# Fitting a minibinder to a MarR family regulator

The surface this binder covers is mostly helical, mixing aromatic and aliphatic side chains with charged ones beside a short loop. It belongs to a MarR family transcriptional regulator from Microbacteriaceae.

Target sequence: MASDSDHDDGPGEAGVGEPSALSRALRRYVEARQASLTEARQLLGVNEFDARALLFIAGHPRSRPTSLREYLGITSAGVTALIDRLEERGAVRREVDPHDRRVNRLTVTVDLSAEPWSALTRFDAAFERALAASADGDAERLAALLETLTDDAAG

The starting minibinder, 68 residues long: LSEVAREVLRAIAEAKRTKDPEKAFQGFLRVREEARRKWGSLTDEQRAIVEGLLVLLERVVFKLSRNQ

Co-folded model of the target and the binder:
Amino acid sequence: MASDSDHDDGPGEAGVGEPSALSRALRRYVEARQASLTEARQLLGVNEFDARALLFIAGHPRSRPTSLREYLGITSAGVTALIDRLEERGAVRREVDPHDRRVNRLTVTVDLSAEPWSALTRFDAAFERALAASADGDAERLAALLETLTDDAAG
Amino acid sequence: LSEVAREVLRAIAEAKRTKDPEKAFQGFLRVREEARRKWGSLTDEQRAIVEGLLVLLERVVFKLSRNQ
Repeated sequence: MASDSDHDDGPGEAGVGEPSALSRALRRYVEARQASLTEARQLLGVNEFDARALLFIAGHPRSRPTSLREYLGITSAGVTALIDRLEERGAVRREVDPHDRRVNRLTVTVDLSAEPWSALTRFDAAFERALAASADGDAERLAALLETLTDDAAG
Repeated sequence: LSEVAREVLRAIAEAKRTKDPEKAFQGFLRVREEARRKWGSLTDEQRAIVEGLLVLLERVVFKLSRNQ
């Protein structure tokens, strides 16, 4: 990826060639979040796609495999193998839709609010609490909030 | 802010106001794809902003879907 990051066409001012406060905050947030997820995956013995799938299904109860495939951006065979693997772990269950027996729905069967699985959600839960406390704002308010969450969650 | 970043911010605002989890999810998929298509035209700083905002949007959408 060629970099021309030192020149920003957008903001109109503020230290050309220096990252904005917003950019620095978001970079820290993404990095801290990724570090937390990596540690959780290692603790739980799941790979990156497994973890993303669990979080997606928890966030979209009774989602179809098609929706999970769209979210992950992988092949149909890939999502089938992933669901099979998670089902073998007892972490996900397929259920036939009672209103359309040709459709399967996915449910998480581990408790993501309790150890050890809560390791996958700890950083995001802290961030969600902070977002719920904030007013809708512009990029400046989001940047300040993100700095706070990154510092707290990484601590 | 790049135009992509503004689109993501608008999607975040819409997801927070809507009560339709499927609409919010499809909005997320749409802006993520827009960011992918325009990724090569963004500077490294613009990419950092878009990537962070997409993570934030994803979390808002997940919360809405879970609460339904």

All structures and outcomes here are computed predictions about the interface, not measurements. Each candidate is made from, and compared with, the best design so far, called the template. Residues belong to the binder unless marked as the target's.

## Candidate 1

Problem: Is the F25I, E51G, S65I variant predicted to hold the target as well as before?

Solution: No, far less well, and it has no reliable pose. In the template, Phe25 on helix 2 rests against target Phe56 and Tyr71, while Glu51 and Ser65 on helix 3 meet target Val30 and His60 respectively. Lost aromatic packing or a helix loosened by glycine could be responsible.

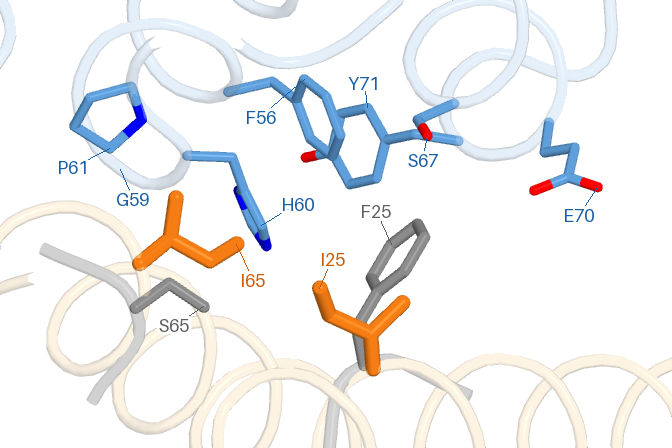
F25I and S65I overlaid on the template's pose, with old side chains gray, new ones orange, and target residues including Phe56, His60 and Tyr71 blue. Only one of the repeated predictions is pictured each time, with dashes for its possible hydrogen bonds; only those that persist from model to model count as bonds in the text.

## Candidate 2

Problem: Does the Q46W, S65Q variant hold on more tightly?

Solution: Seemingly not; its predicted grip loosens greatly, leaving its placement uncertain. Gln46 has no steady target contact, and Ser65 lies against target His60. Either larger replacement might crowd its surroundings.

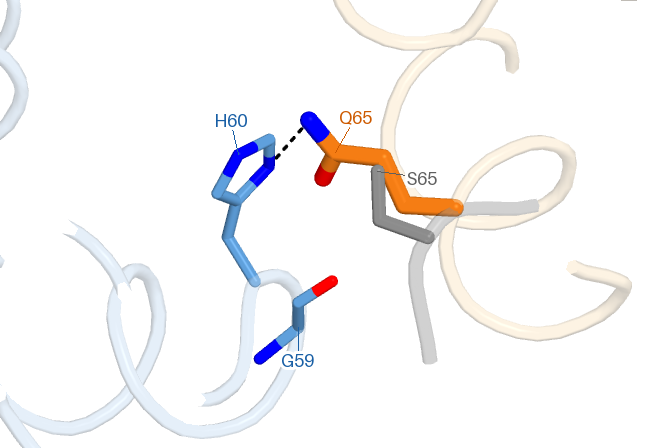
S65Q beside target Gly59 and His60.

## Candidate 3

Problem: Would you expect F25Y, L53M and L56K to help the binder engage?

Solution: No, they are predicted to hinder it severely, and no dependable pose emerges. Tyrosine adds a hydroxyl where Phe25 meets the target's aromatic rings, and lysine puts a charge where Leu56 touches target Tyr29. Both sites may prefer nonpolar groups. Leu53 has no steady contact.

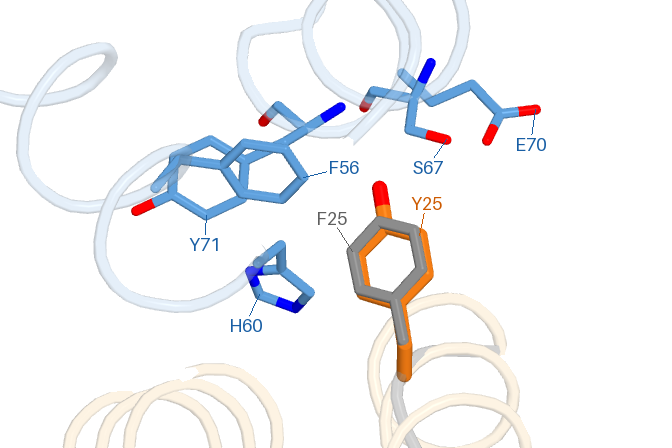
F25Y overlaid on the template's pose, near target Phe56 and Tyr71.

## Candidate 4

Problem: Is binding lost with R6K and E51A?

Solution: No, predicted binding improves, and this becomes the template. Position 6 on helix 1 has no steady contact before or after. Ala51 only grazes target Val30, which Glu51 leans on, and Phe25 gains target Ser67. Alanine may help by favoring the helix and removing a charge beside a nonpolar residue, though its effect is not isolated.

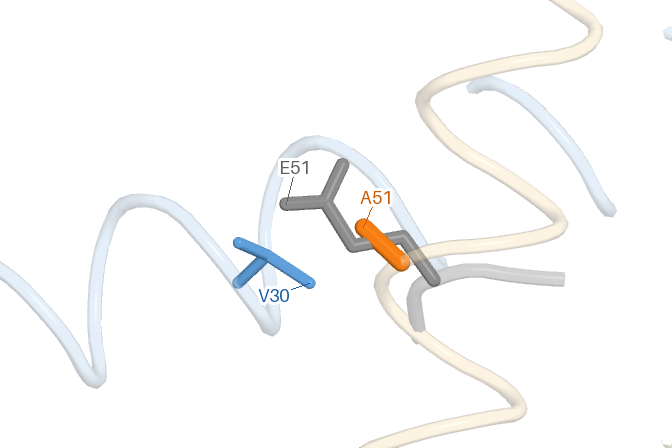
E51A beside target Val30.

## Candidate 5

Problem: Do I49G and R66Y weaken or strengthen the grip?

Solution: They weaken the predicted grip sharply, with no trustworthy pose. Ile49 sits against target Ser23 and Leu26, and Arg66 against target Gly59. Glycine removes the hydrophobic side chain at 49, a plausible cause, although the tyrosine may also fit poorly.

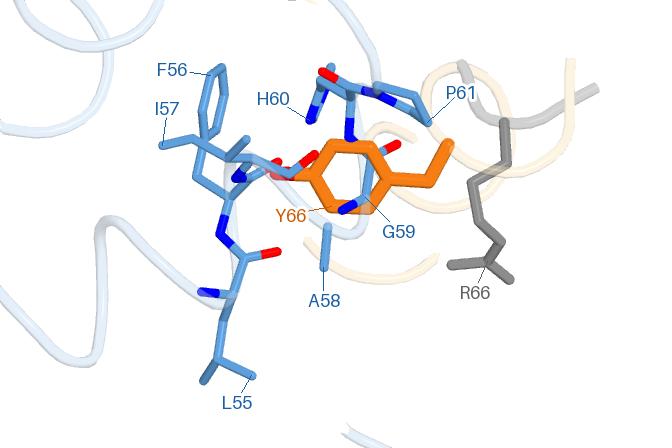
R66Y overlaid on the template's pose, near target Gly59, His60 and Pro61.

## Candidate 6

Problem: Does the S65G, R66A variant still hold on as well as before?

Solution: Yes, and it is predicted to do better, so both edits are kept. Gly65 gives up serine's hydrogen bond to target His60 and just brushes target Gly59 and Pro61. Ala66 forms a backbone hydrogen bond with target Gly59, where Arg66 only packs. Phe62 gains target Leu55, while Arg59 loses a salt bridge to target Glu128. Smaller residues may let the helix end settle against the target's loop.

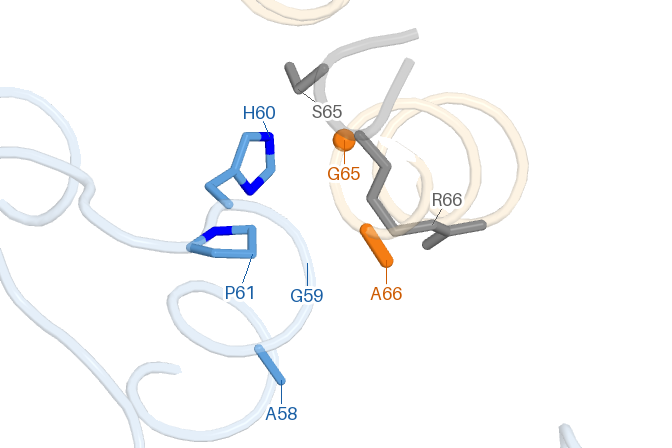
S65G and R66A beside target Gly59, His60 and Pro61.

## Candidate 7

Problem: Does the L9I, L29E, L56M variant hold on more tightly?

Solution: Seemingly not; its computed grip is far looser and its position unresolved. Three hydrophobic side chains change: Leu9 against target Leu149 and Thr150, Leu29 against target Glu70, and Leu56 against target Tyr29. Repulsion between the new Glu29 and target Glu70 is one reasonable suspect.

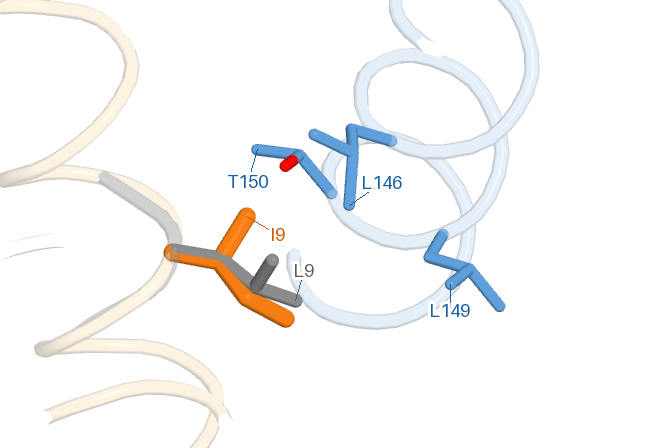
L9I near target Leu146, Leu149 and Thr150.

## Candidate 8

Problem: Would you expect K6Q and F25Q to help engagement?

Solution: No, modelled engagement is far worse, without a credible pose. Lys6 touches target Ala153, while Phe25 lies among target Phe56, Ser67 and Tyr71. A polar amide probably cannot replace that ring, though Phe25 again changes alongside another residue.

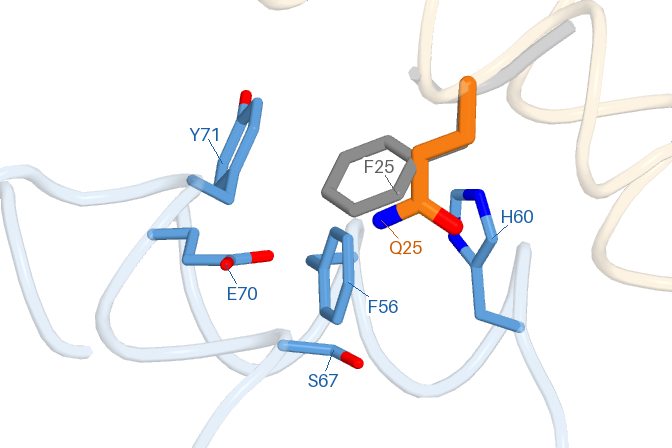
F25Q near target Phe56, Ser67 and Tyr71.

## Candidate 9

Problem: Is binding lost with F28L and R59K?

Solution: Yes, predicted binding declines steeply. Leu28 scarcely reaches target Tyr71, on which Phe28 rests. Lys59 pairs with target Glu128, giving up arginine's packing and salt bridge with target Asp124. Leu53 and Leu56 lose target Leu26 and Tyr29, and new contacts with target Ser23 and Arg27 do not compensate. Preserving hydrophobicity and charge seems insufficient when shape changes.

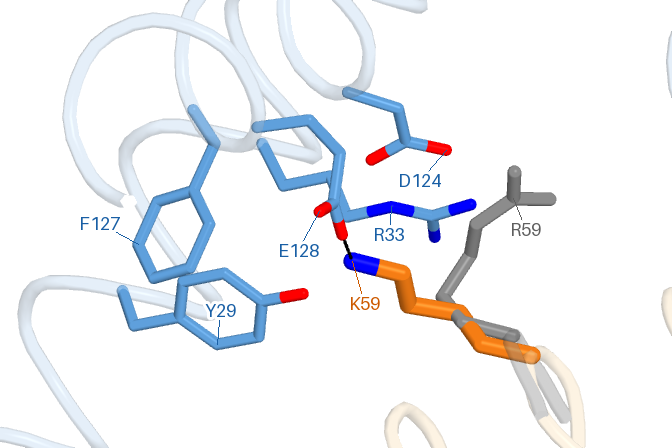
R59K near target Arg33, Asp124 and Glu128.

## Candidate 10

Problem: Could you tell me whether R10L, E58K and R59E weaken or strengthen the grip?

Solution: They weaken it greatly in the prediction, which finds no settled pose. Arg10 hardly meets the target, but Glu58 hydrogen-bonds to target Tyr71 and Arg59 pairs with target Asp124. Reversing both charges likely disrupts these links and sets acid against acid.

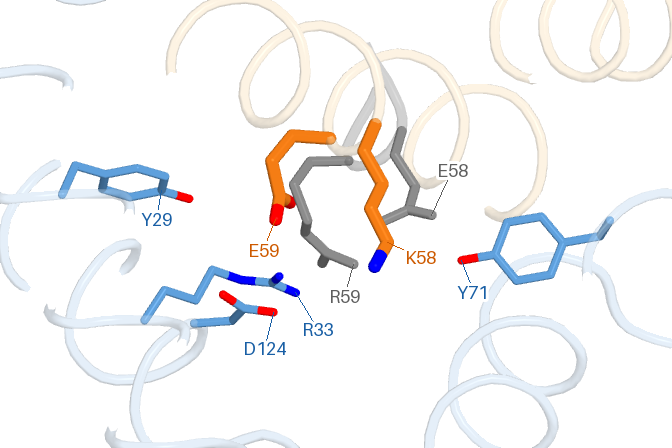
E58K and R59E near target Tyr29, Arg33, Tyr71 and Asp124.

## Candidate 11

Problem: Does the K6R, R10Q variant still hold on as well as before?

Solution: Yes, about as well by prediction, and the template stays. Arg6 keeps lysine's contact with target Ala153 and adds a hydrogen bond to its backbone. Gln10, like Arg10, only skims target Thr150. These helix 1 contacts appear to add little.

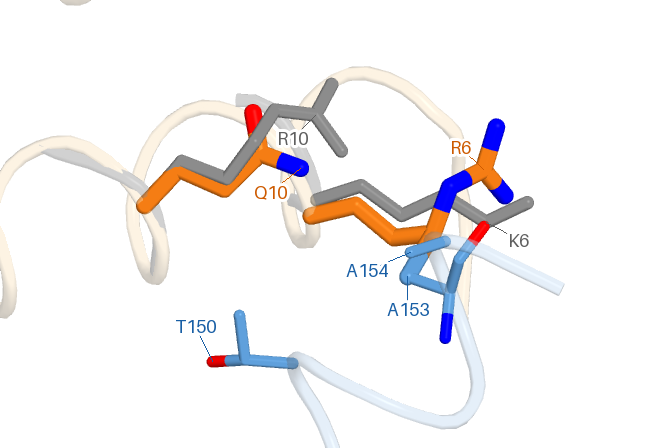
K6R and R10Q near target Thr150, Ala153 and Ala154.

## Candidate 12

Problem: Does the L9Y, E45L, R59W variant hold on more tightly?

Solution: Seemingly not; its modelled grip loosens drastically, with no clear placement. Tyrosine adds bulk where Leu9 meets target Leu149, and leucine replaces Glu45 beside target Pro19 and Ser23. Tryptophan cannot reproduce the salt bridge from Arg59 to target Asp124, which may contribute.

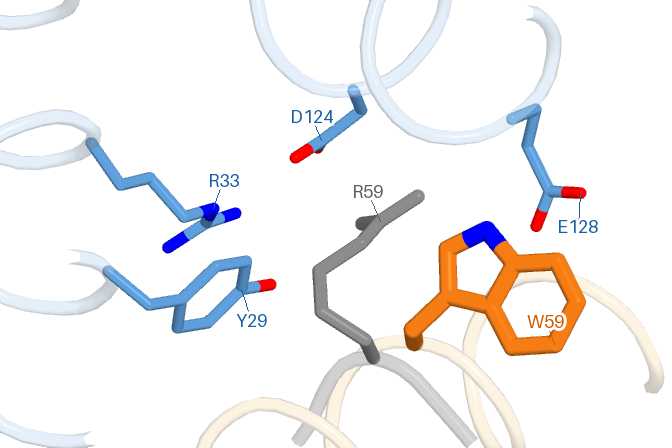
R59W near target Tyr29, Arg33, Asp124 and Glu128.

## Candidate 13

Problem: Would you expect L29F and A51F to help engagement?

Solution: No, they are predicted to hinder it greatly. Phe29 keeps leucine's contact with target Glu70 and adds target Tyr71, while Phe51 presses on target Val30, which alanine only grazes. However, Phe25 trades target Tyr71 for target His60, and Val55 loses target Arg33. The added rings may displace better packing.

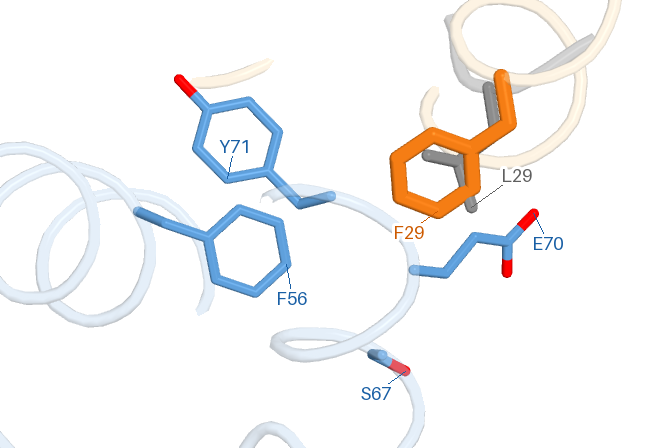
L29F near target Phe56, Glu70 and Tyr71.

## Candidate 14

Problem: Is binding lost with V55A and G65S?

Solution: Yes, computed binding falls sharply and the pose becomes unreliable. Val55 nestles against target Tyr29 and Arg33, and Gly65 brushes the target's loop. Earlier templates accommodate Ser65, so the lost valine packing is the likelier cause.

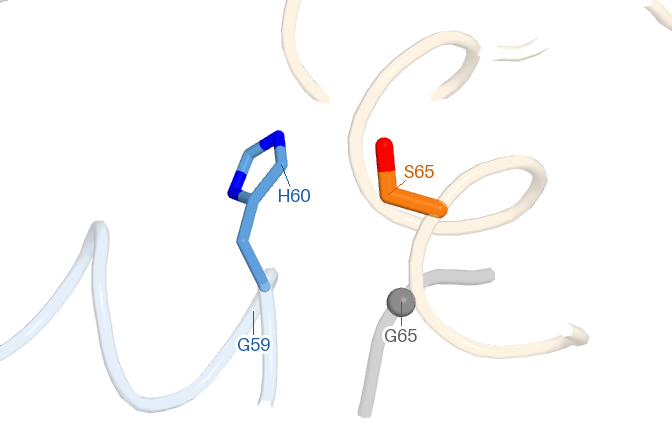
G65S beside target Gly59 and His60.

## Candidate 15

Problem: Do L1N, L9A and V60L weaken or strengthen the grip?

Solution: They strengthen the predicted grip, and all three enter the template. Positions 1 and 60 have no steady target contact before or after. Ala9 drops leucine's packing against target Leu149 and Thr150, and Lys6 loses target Ala153. The contacts do not explain this gain.

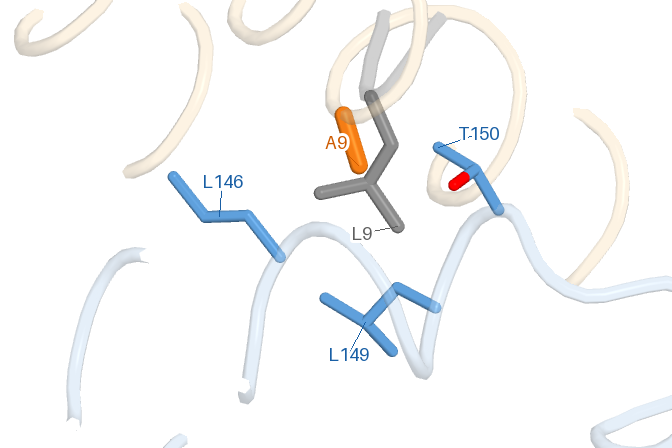
L9A near target Leu146, Leu149 and Thr150.

## Candidate 16

Problem: Does the L53M, A66K variant still hold on as well as before?

Solution: Yes, its predicted hold is about the same, and the template stays. Neither residue at 53 touches the target steadily. Lys66 keeps alanine's hydrogen bond to target Gly59, presumably because that bond uses only backbone atoms.

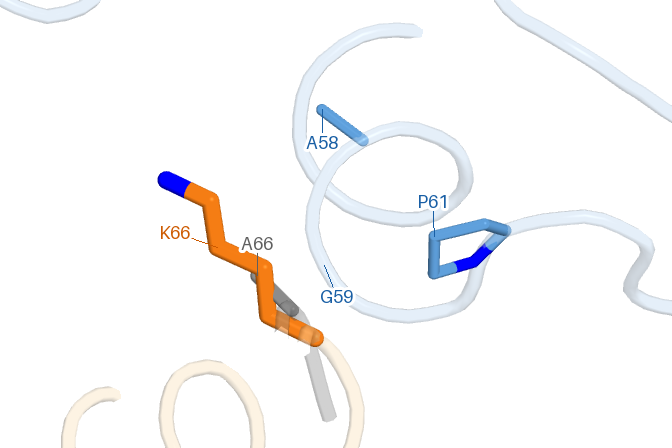
A66K beside target Ala58, Gly59 and Pro61.

## Candidate 17

Problem: Does the R10A, E58N variant hold on more tightly?

Solution: Seemingly not; its predicted grip is far weaker, in a different pose. Position 10 has no steady contact either way. Glu58 hydrogen-bonds to target Tyr71, whereas Asn58 bonds to target Glu39, Gln42 and Leu43. The longer, charged glutamate may help fix the binder's orientation.

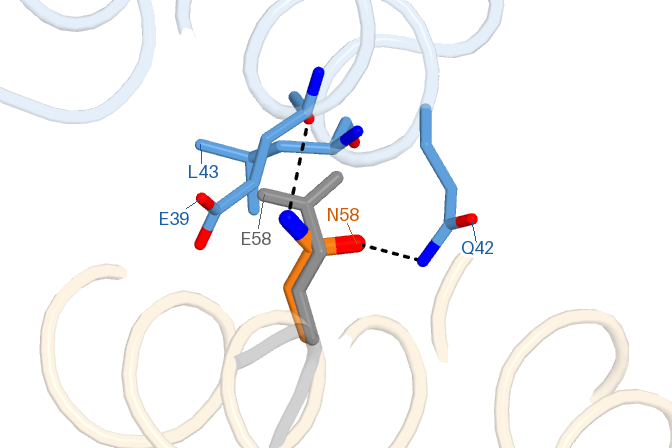
E58N near target Glu39, Gln42 and Leu43, with the template overlaid on the variant's pose.

## Candidate 18

Problem: Would you expect L53Y and F62T to help engagement?

Solution: No, computed engagement is far poorer, with no convincing pose. Leu53 has no steady contact, but Phe62 lies against target Leu55, Phe56, His60 and Tyr71. Small, polar threonine probably leaves that patch uncovered, though the tyrosine could also interfere.

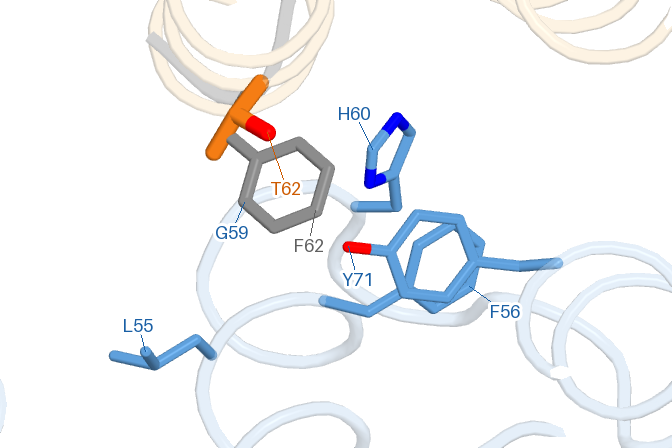
F62T near target Leu55, Phe56, His60 and Tyr71.

## What does this target want from a binder?

The best design is candidate 15, predicted to bind far better than the start. It carries L1N, R6K, L9A, E51A, V60L, S65G and R66A.

Final sequence: NSEVAKEVARAIAEAKRTKDPEKAFQGFLRVREEARRKWGSLTDEQRAIVAGLLVLLERLVFKLGANQ

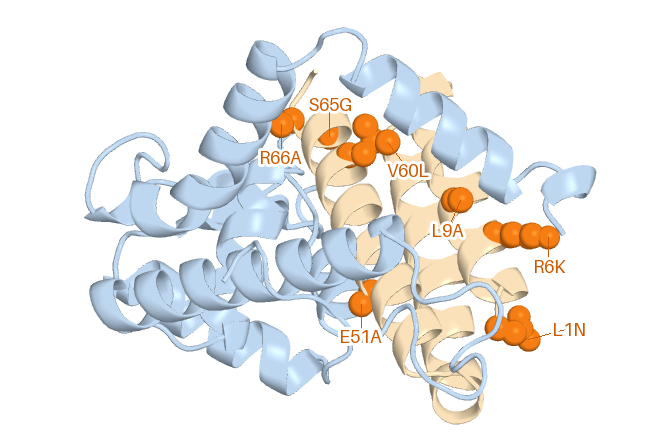
The final complex, with the target pale blue, the binder pale orange, and side chains that differ from the start as orange spheres.

The predictions favor an interface carried by helices 2 and 3, although every candidate combines edits, so individual roles are inferred. Aromatic Phe25, Phe28 and Phe62 gather around target Tyr71. Aliphatic Ile49, Val55 and Leu56 follow the target helix from Ser23 to Arg33, and Leu29 meets target Glu70. Among polar links, Glu58 bonds to target Tyr71, Arg59 pairs with target Asp124 and Glu128, and the backbone at 66 bonds to target Gly59. Arg32 and Lys63 also make polar contacts but remain untested.

The predictions also favor small residues at 9, 51 and 65, and accept alanine or lysine at 66. They disfavor replacing the central phenylalanines, trimming the hydrophobic contacts of helix 3, altering Glu58 or Arg59, putting charges at 29 or 56, and adding rings at 29 and 51 together.